# Fitting a nanobody to a CBS domain-containing protein

A glutamate sits on a strand of the target, offering its carboxylate to the binder's serines. Around it lie leucines, valines, exposed backbone and more acidic side chains. This site belongs to a CBS domain-containing protein from Actinomycetes, and the binder is a 122-residue nanobody.

Target sequence: MVADPKTLPSHASVTAARDAFADEHVHLLLLVEGRELVGTLTRDDLAGEHPPQMSALDLATLEGRVIAPDVPLDEAGARMRDTGRRRLAVVDGEGRLLGLLCLKRHGRGFCTAEDLASRRSSQA

Starting nanobody: QVQLQESGGGLVQPGGSLTLSCAASGYSFSYLNMGWFRQAPGKENEGVAAISWSGGRTTYADSVKGRFTISRDNAKDTVYLRMNSLKPEDTAIYYCASVKNVLSLSGAGDYWGQGTQVTVSS

All structures and binding effects here come from computation rather than measurement. Residues are numbered sequentially along each chain, not by an antibody scheme.

The starting nanobody uses all three binding loops. In CDR1, Tyr31 rests on target Val66 and Asn33 hydrogen-bonds to the backbone of target Val38. In CDR2, Ser52 and Ser54 bond to that glutamate, target Glu36, while Trp53 lies against a hydrophobic patch. CDR3 meets the target helix at Leu57, Asp58 and Leu59. Every edit is to the nanobody, and each variant is built from and compared with the running best, initially this starting design.

Variant 1. Weaker or stronger: the binder with Tyr27→Arg + Trp53→Ile? Prediction: weaker. Tyr27 in CDR1 has no lasting contact with the target, whereas Trp53 hydrogen-bonds to the backbone of target Leu37 and lies against target Leu62, Val91 and Gly95. The variant cannot be placed reliably, so its new contacts are unknown. Losing the tryptophan is the likelier cause, though this pair alone cannot separate the edits.

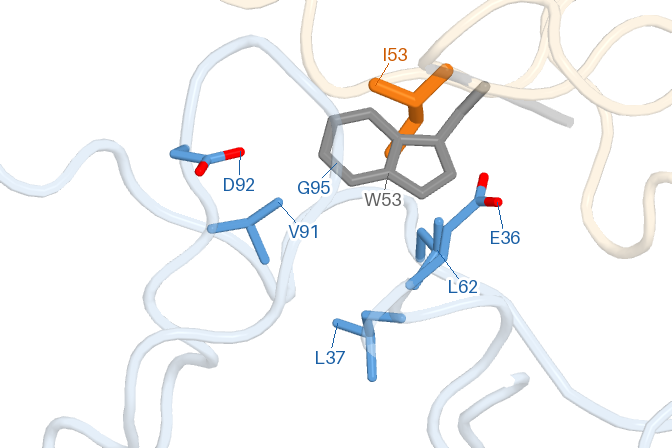
Trp53→Ile, with the old side chain in gray, the new one in orange, and target residues including Leu37, Leu62 and Val91 in blue. These views use one predicted model apiece and draw its polar contacts as dashes; a bond that most other predictions lack is treated as absent in the text.

Variant 2. Does Trp53→Ile alone enhance binding to the target? Prediction: no, it reduces binding sharply. Again no dependable pose emerges. Isoleucine is hydrophobic, but it has neither the broad face of the indole ring nor a side-chain donor for the backbone of target Leu37. The patch apparently needs more than a greasy residue. The contacts do not explain why the loss is milder with Arg27 also in the binder.

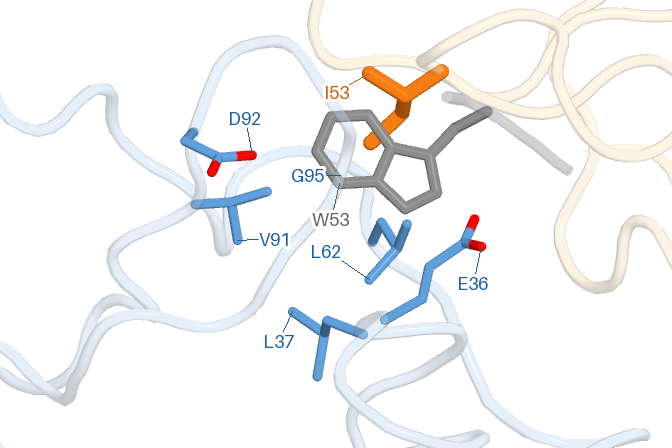
Trp53→Ile beside target Leu37, Leu62, Val91 and Gly95.

Variant 3. Does Ser52→Lys do anything to binding at all? Prediction: yes, it weakens it greatly. Ser52 in CDR2 hydrogen-bonds to target Glu36, and with lysine there the binder's placement becomes uncertain. Opposite charges might seem a good match, but a long side chain probably cannot fit where a short hydroxyl already reaches its partner.

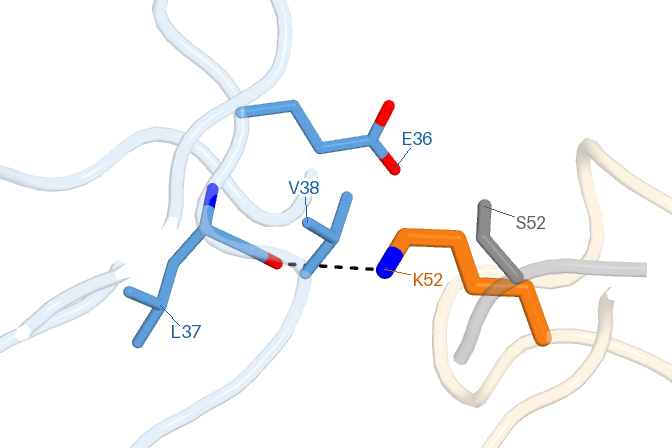
Ser52→Lys with target Glu36, Leu37 and Val38.

Variant 4. Does the Tyr31→Ile + Asn33→Met + Ser54→Met variant gain or lose affinity? Prediction: it loses a great deal. Beforehand, Tyr31 rests on target Val66, Asn33 bonds to the backbone of target Val38, and Ser54 bonds to target Glu36 and the Glu94 backbone. The variant has no trustworthy pose. Methionine is a poor substitute for polar side chains that make hydrogen bonds, but no single edit can take the blame.

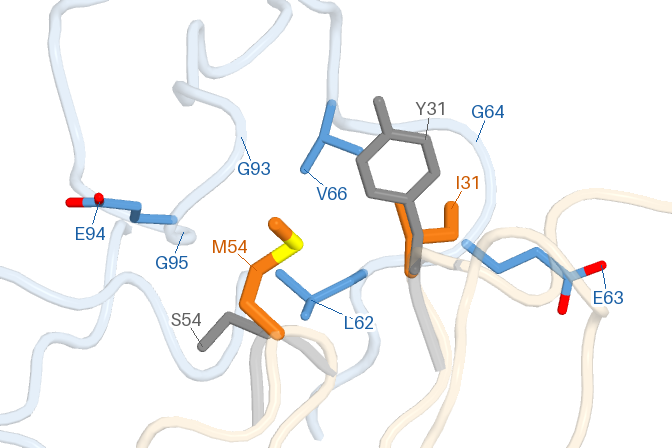
Ser54→Met and Tyr31→Ile, laid onto the earlier design's pose, near target Leu62, Val66, Glu94 and Gly95.

Variant 5. Is the Arg57→Tyr + Tyr111→Gln variant a stronger or weaker binder than the running best? Prediction: weaker. Arg57 in CDR2 only grazes target Glu36, while Tyr111 in CDR3 leans on target Glu63 and hydrogen-bonds to it. The new arrangement is too uncertain to read. The cost could come from removing a positive charge near an acid, from losing the ring at position 111, or from both.

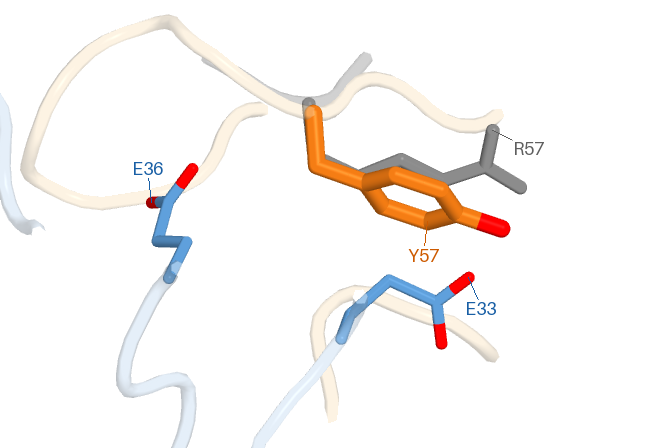
Arg57→Tyr with target Glu33 and Glu36.

Variant 6. Weaker or stronger: the binder with Leu103→Phe? Prediction: stronger. Leu103 in CDR3 touches target Ser10 and Leu57. Phenylalanine keeps those contacts and extends to target Glu33 and Val38. Nearby, binder Asn101 loses its bond to target Ser55, and binder Val102 comes off target Val38. In this setting, the ring's wider reach seems to outweigh those losses. The variant becomes the running best.

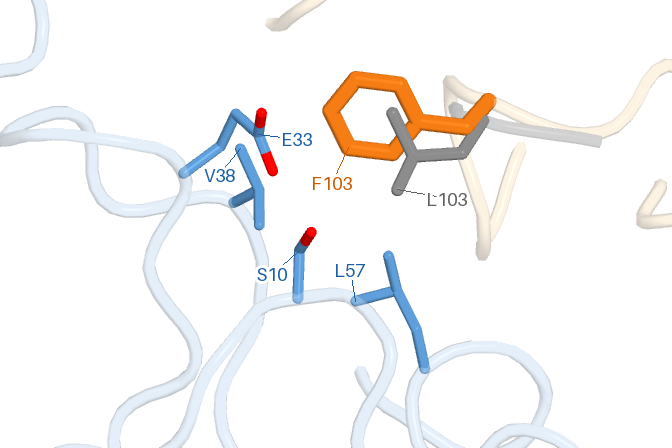
Leu103→Phe among target Ser10, Glu33, Val38 and Leu57.

Variant 7. Does the Asn33→Tyr variant enhance binding? Prediction: no, it reduces binding severely. In the running best, Asn33 in CDR1 only brushes target Val38 and Leu62. Tyrosine yields no credible pose, perhaps because its rigid ring is too bulky so near the target strand. A light contact need not mean there is room to spare.

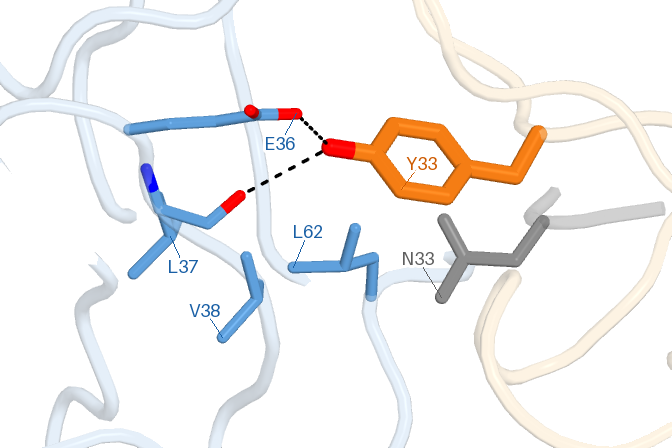
Asn33→Tyr near target Leu37, Val38 and Leu62.

Variant 8. Does Ser54→Lys do anything to binding at all? Prediction: yes, it strengthens it. This CDR2 position gives up its hydrogen bond to target Glu36 and instead lies along the target loop of Gly93, Glu94 and Gly95. Lysine's length and charge plausibly suit that acidic loop, although no salt bridge appears. Elsewhere, binder Ser28 gains a bond to target Glu63, binder Tyr111 stops leaning on that glutamate, and binder Trp53 trades target Gly95 for Val66. Lys54 is carried forward.

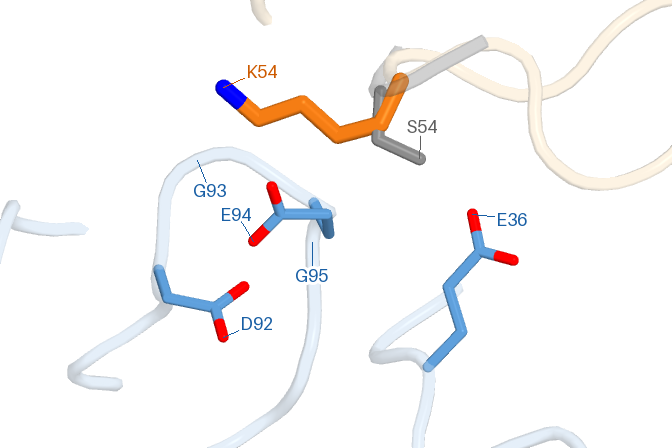
Ser54→Lys with target Glu36, Gly93, Glu94 and Gly95.

Variant 9. Does the Leu32→Asn + Ser52→Arg + Asn101→Gly variant gain or lose affinity? Prediction: it loses heavily. Leu32 in CDR1 scarcely reaches target Glu63, but Ser52 bonds to target Glu36. Asn101 in CDR3 bonds to target Asp58 and, once again, Ser55, while nestling against target Leu57. No reliable pose remains. Arginine may crowd position 52 as lysine seemed to, and glycine removes the amide at 101, but their shares of the loss are unknown.

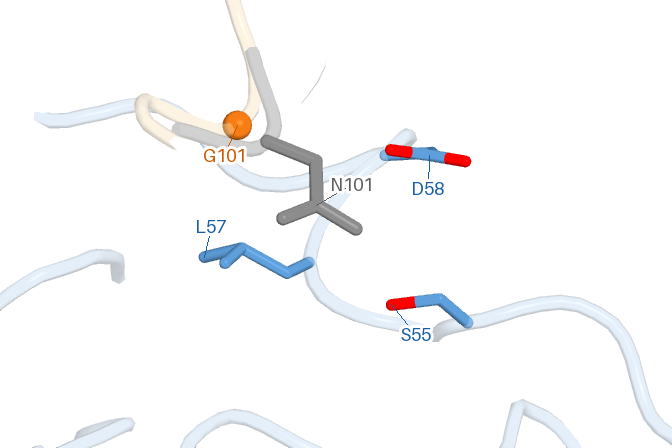
Asn101→Gly with target Ser55, Leu57 and Asp58.

Variant 10. Is the Ser28→Gly + Asn33→Gln + Lys100→Arg variant stronger or weaker than the running best? Prediction: stronger. In CDR1, Gly28 forfeits serine's bond to target Glu63, while Gln33, a carbon longer than asparagine, bonds to the target Val38 backbone and settles against target Leu62. In CDR3, Arg100 keeps lysine's contact with target Asp58 and Leu59 and adds bonds to the backbone of target Leu59 and Ala60. Better reach to the backbone may explain the gain, though no edit is isolated. All three are carried forward.

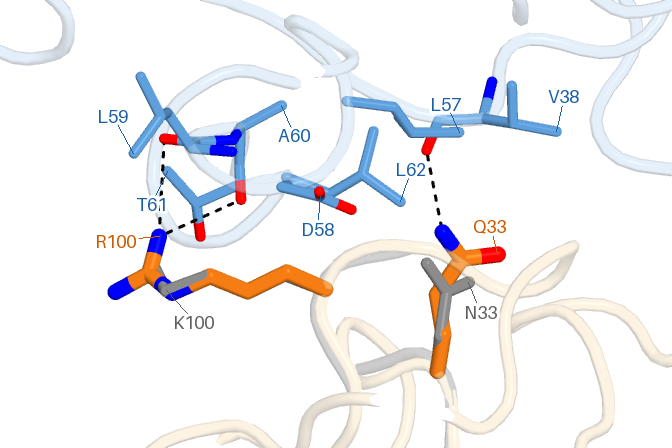
Lys100→Arg and Asn33→Gln with target Val38, Asp58, Leu59, Ala60 and Leu62.

Variant 11. Weaker or stronger: the binder with Gly56→Ser? Prediction: neither, it is about the same. Gly56 in CDR2 hardly meets target Glu36. The new serine hydrogen-bonds to it, but binder Ser52 loses its own bond to the same residue. This looks like an exchange of partners with no net benefit, and the running best keeps glycine.

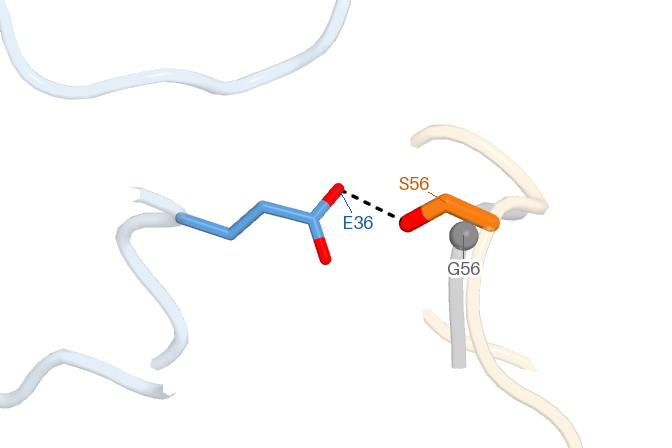
Gly56→Ser beside target Glu36.

Variant 12. Does the Asn101→Phe variant enhance binding? Prediction: no, it reduces binding greatly. Asn101 sits against the target helix, hydrogen-bonded to target Ser55 and Asp58, and the variant finds no convincing placement. Phenylalanine is larger and has no polar group, which suggests that this spot needs a compact side chain able to make hydrogen bonds.

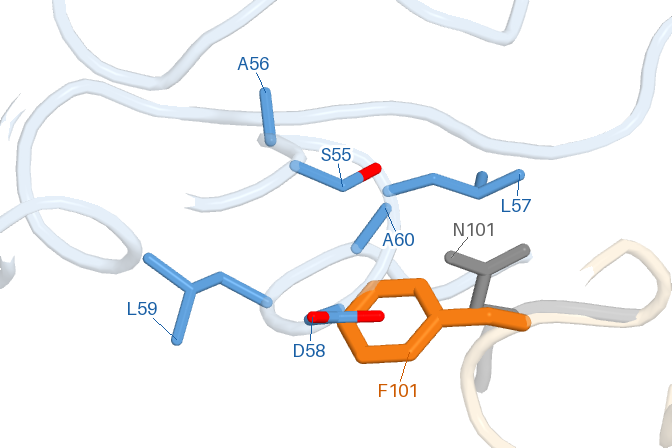
Asn101→Phe, laid onto the earlier design's pose, near target Ser55, Leu57 and Asp58.

Variant 13. Does Phe103→Gly do anything to binding at all? Prediction: yes, it weakens it drastically. The ring covers target Ser10, Glu33, Val38 and Leu57, while glycine keeps no stable contact. The losses spread: binder Arg57 drops the bond to the target Glu33 backbone and the salt bridge to target Glu36 that it has by now formed, and binder Arg100 no longer rests on target Leu59. Bulk at 103 probably both fills the patch and steadies the surrounding interface.

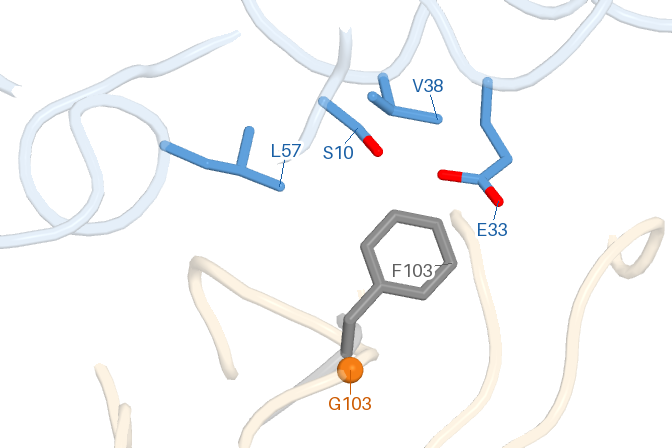
Phe103→Gly among target Ser10, Glu33, Val38 and Leu57.

Variant 14. Does the Ala108→Leu + Gly109→Val variant gain or lose affinity? Prediction: it gains affinity. Neither CDR3 position has a persistent target contact beforehand. Afterwards, Leu108 just skims target Asp58 and Val109 still has none. Binder Tyr31 takes over from Gln33 against target Leu62, and binder Arg100 loses its bond to the target Ala60 backbone. These contacts do not explain the gain, though a stiffer loop is one possibility. Both edits join the running best.

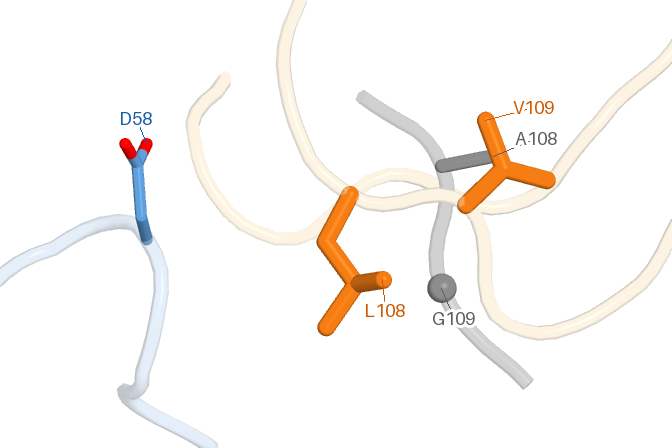
Ala108→Leu + Gly109→Val with target Asp58.

Variant 15. Is the Tyr31→Arg + Ser52→Gly + Asn101→Gly variant stronger or weaker than the running best? Prediction: much weaker. Tyr31 now spreads over target Leu62, Glu63 and Val66, Ser52 bonds to target Glu36, and Asn101 bonds to target Ser55 and Asp58. The variant cannot be positioned with confidence. Disturbing all three loops together probably removes too much support, but the individual costs remain unresolved.

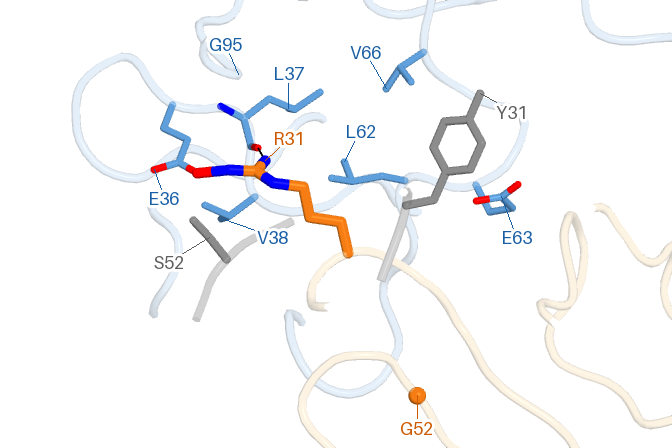
Tyr31→Arg and Ser52→Gly with target Glu36, Leu62, Glu63 and Val66.

Variant 16. Weaker or stronger: the binder with Trp53→Tyr? Prediction: weaker. Tyrosine preserves the bond to the target Leu37 backbone and the contact with target Leu62, and even adds a bond to the target Gly95 backbone. However, it loses target Val66 and Val91. Among other gains and losses, binder Tyr31 comes off target Leu62 and Glu63. The larger indole seems to cover this hydrophobic patch in a way that extra hydrogen bonding cannot replace.

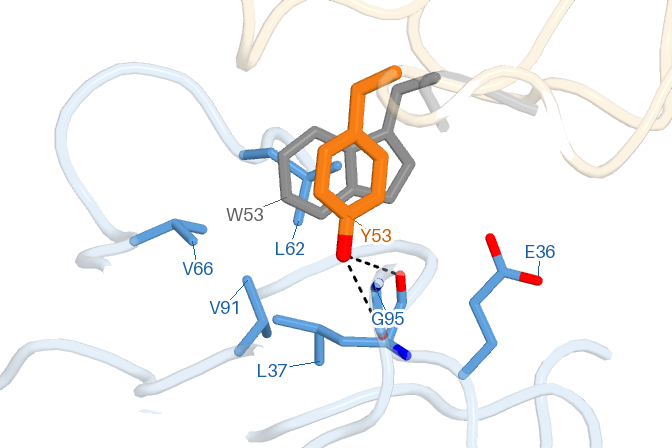
Trp53→Tyr with target Leu37, Leu62, Val66, Val91 and Gly95.

Variant 17. Does the Trp53→Tyr + Arg100→Phe + Phe103→Leu variant enhance binding? Prediction: no, it reduces binding steeply. The edits shrink the side chains facing target Leu62 and Leu57 and replace the arginine that lies on target Asp58 and bonds to the target Leu59 backbone. No clear pose results. Tyrosine at 53 is unfavorable alone, and an uncharged ring at 100 may add to the cost, though that edit is not isolated.

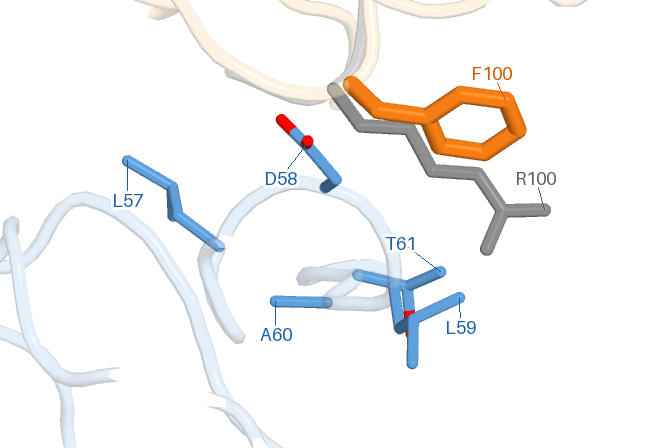
Arg100→Phe, laid onto the earlier design's pose, near target Asp58, Leu59 and Ala60.

Variant 18. Does Phe103→Leu alone do anything to binding at all? Prediction: not really, it is about neutral. Leucine keeps target Ser10 and Leu57, loses target Glu33 and Val38, and picks up target His11. CDR2 adjusts: binder Arg57 moves its salt bridge from target Glu36 to Glu33, and the backbones of binder Lys54 and Gly56 bond to target Glu36. These shifts may compensate, so phenylalanine's earlier advantage seems to depend on the surrounding sequence. Phe103 stays.

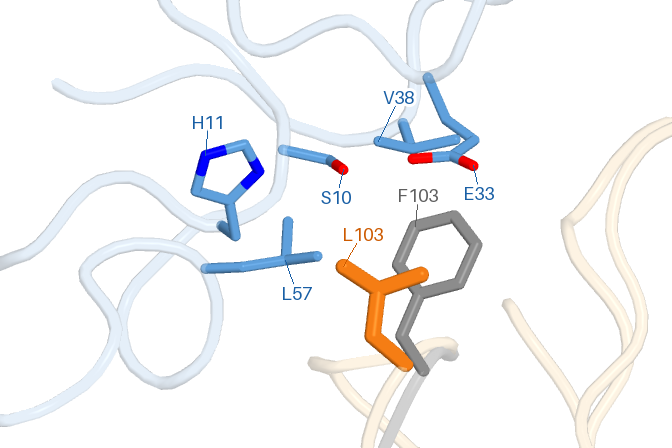
Phe103→Leu with target Ser10, His11, Glu33, Val38 and Leu57.

The overall best is variant 14, which carries Ser28→Gly + Asn33→Gln + Ser54→Lys + Lys100→Arg + Leu103→Phe + Ala108→Leu + Gly109→Val. It is predicted to bind far better than the starting nanobody, and its interface is modelled with confidence.

Final nanobody: QVQLQESGGGLVQPGGSLTLSCAASGYGFSYLQMGWFRQAPGKENEGVAAISWKGGRTTYADSVKGRFTISRDNAKDTVYLRMNSLKPEDTAIYYCASVRNVFSLSGLVDYWGQGTQVTVSS

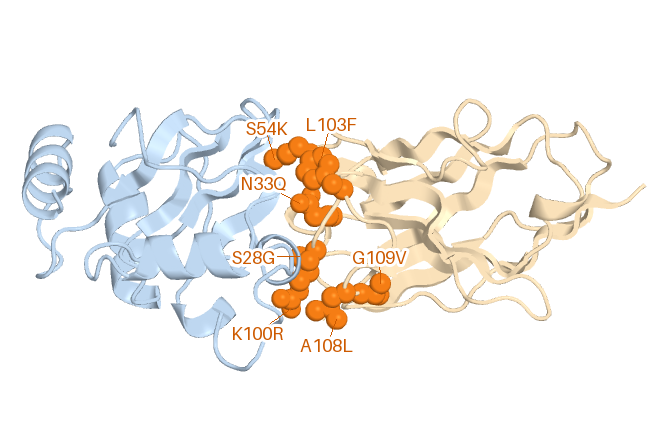
The whole final complex, with the target in pale blue, the binder in pale orange, and side chains that differ from the start as orange spheres.

What does this target want from a binder? The predictions favor broad hydrophobic side chains on its nonpolar patches. At binder position 53, tryptophan beats both tyrosine and isoleucine, covering target Leu62, Val66 and Val91 while bonding to the target Leu37 backbone. Binder Tyr31 shares that patch. Position 103 needs bulk against target Ser10 and Leu57, with phenylalanine ahead in one setting and leucine about equal in another.

Close to the target's polar groups, the predictions favor compact hydrogen-bonding residues: binder Ser52 for target Glu36, and binder Asn101 for target Ser55 and Asp58. Long, positive side chains appear to suit the acidic surroundings at 54, 57 and 100, although only Lys54 is tested alone. Gln33, which reaches the target backbone, and the Leu108 and Val109 pair are supported only as parts of combined edits.

The changes to avoid, on these predictions, are a smaller side chain at 53, glycine at 103, an aromatic ring at 33 or 101, and a long basic residue at 52, however inviting the neighboring glutamate looks.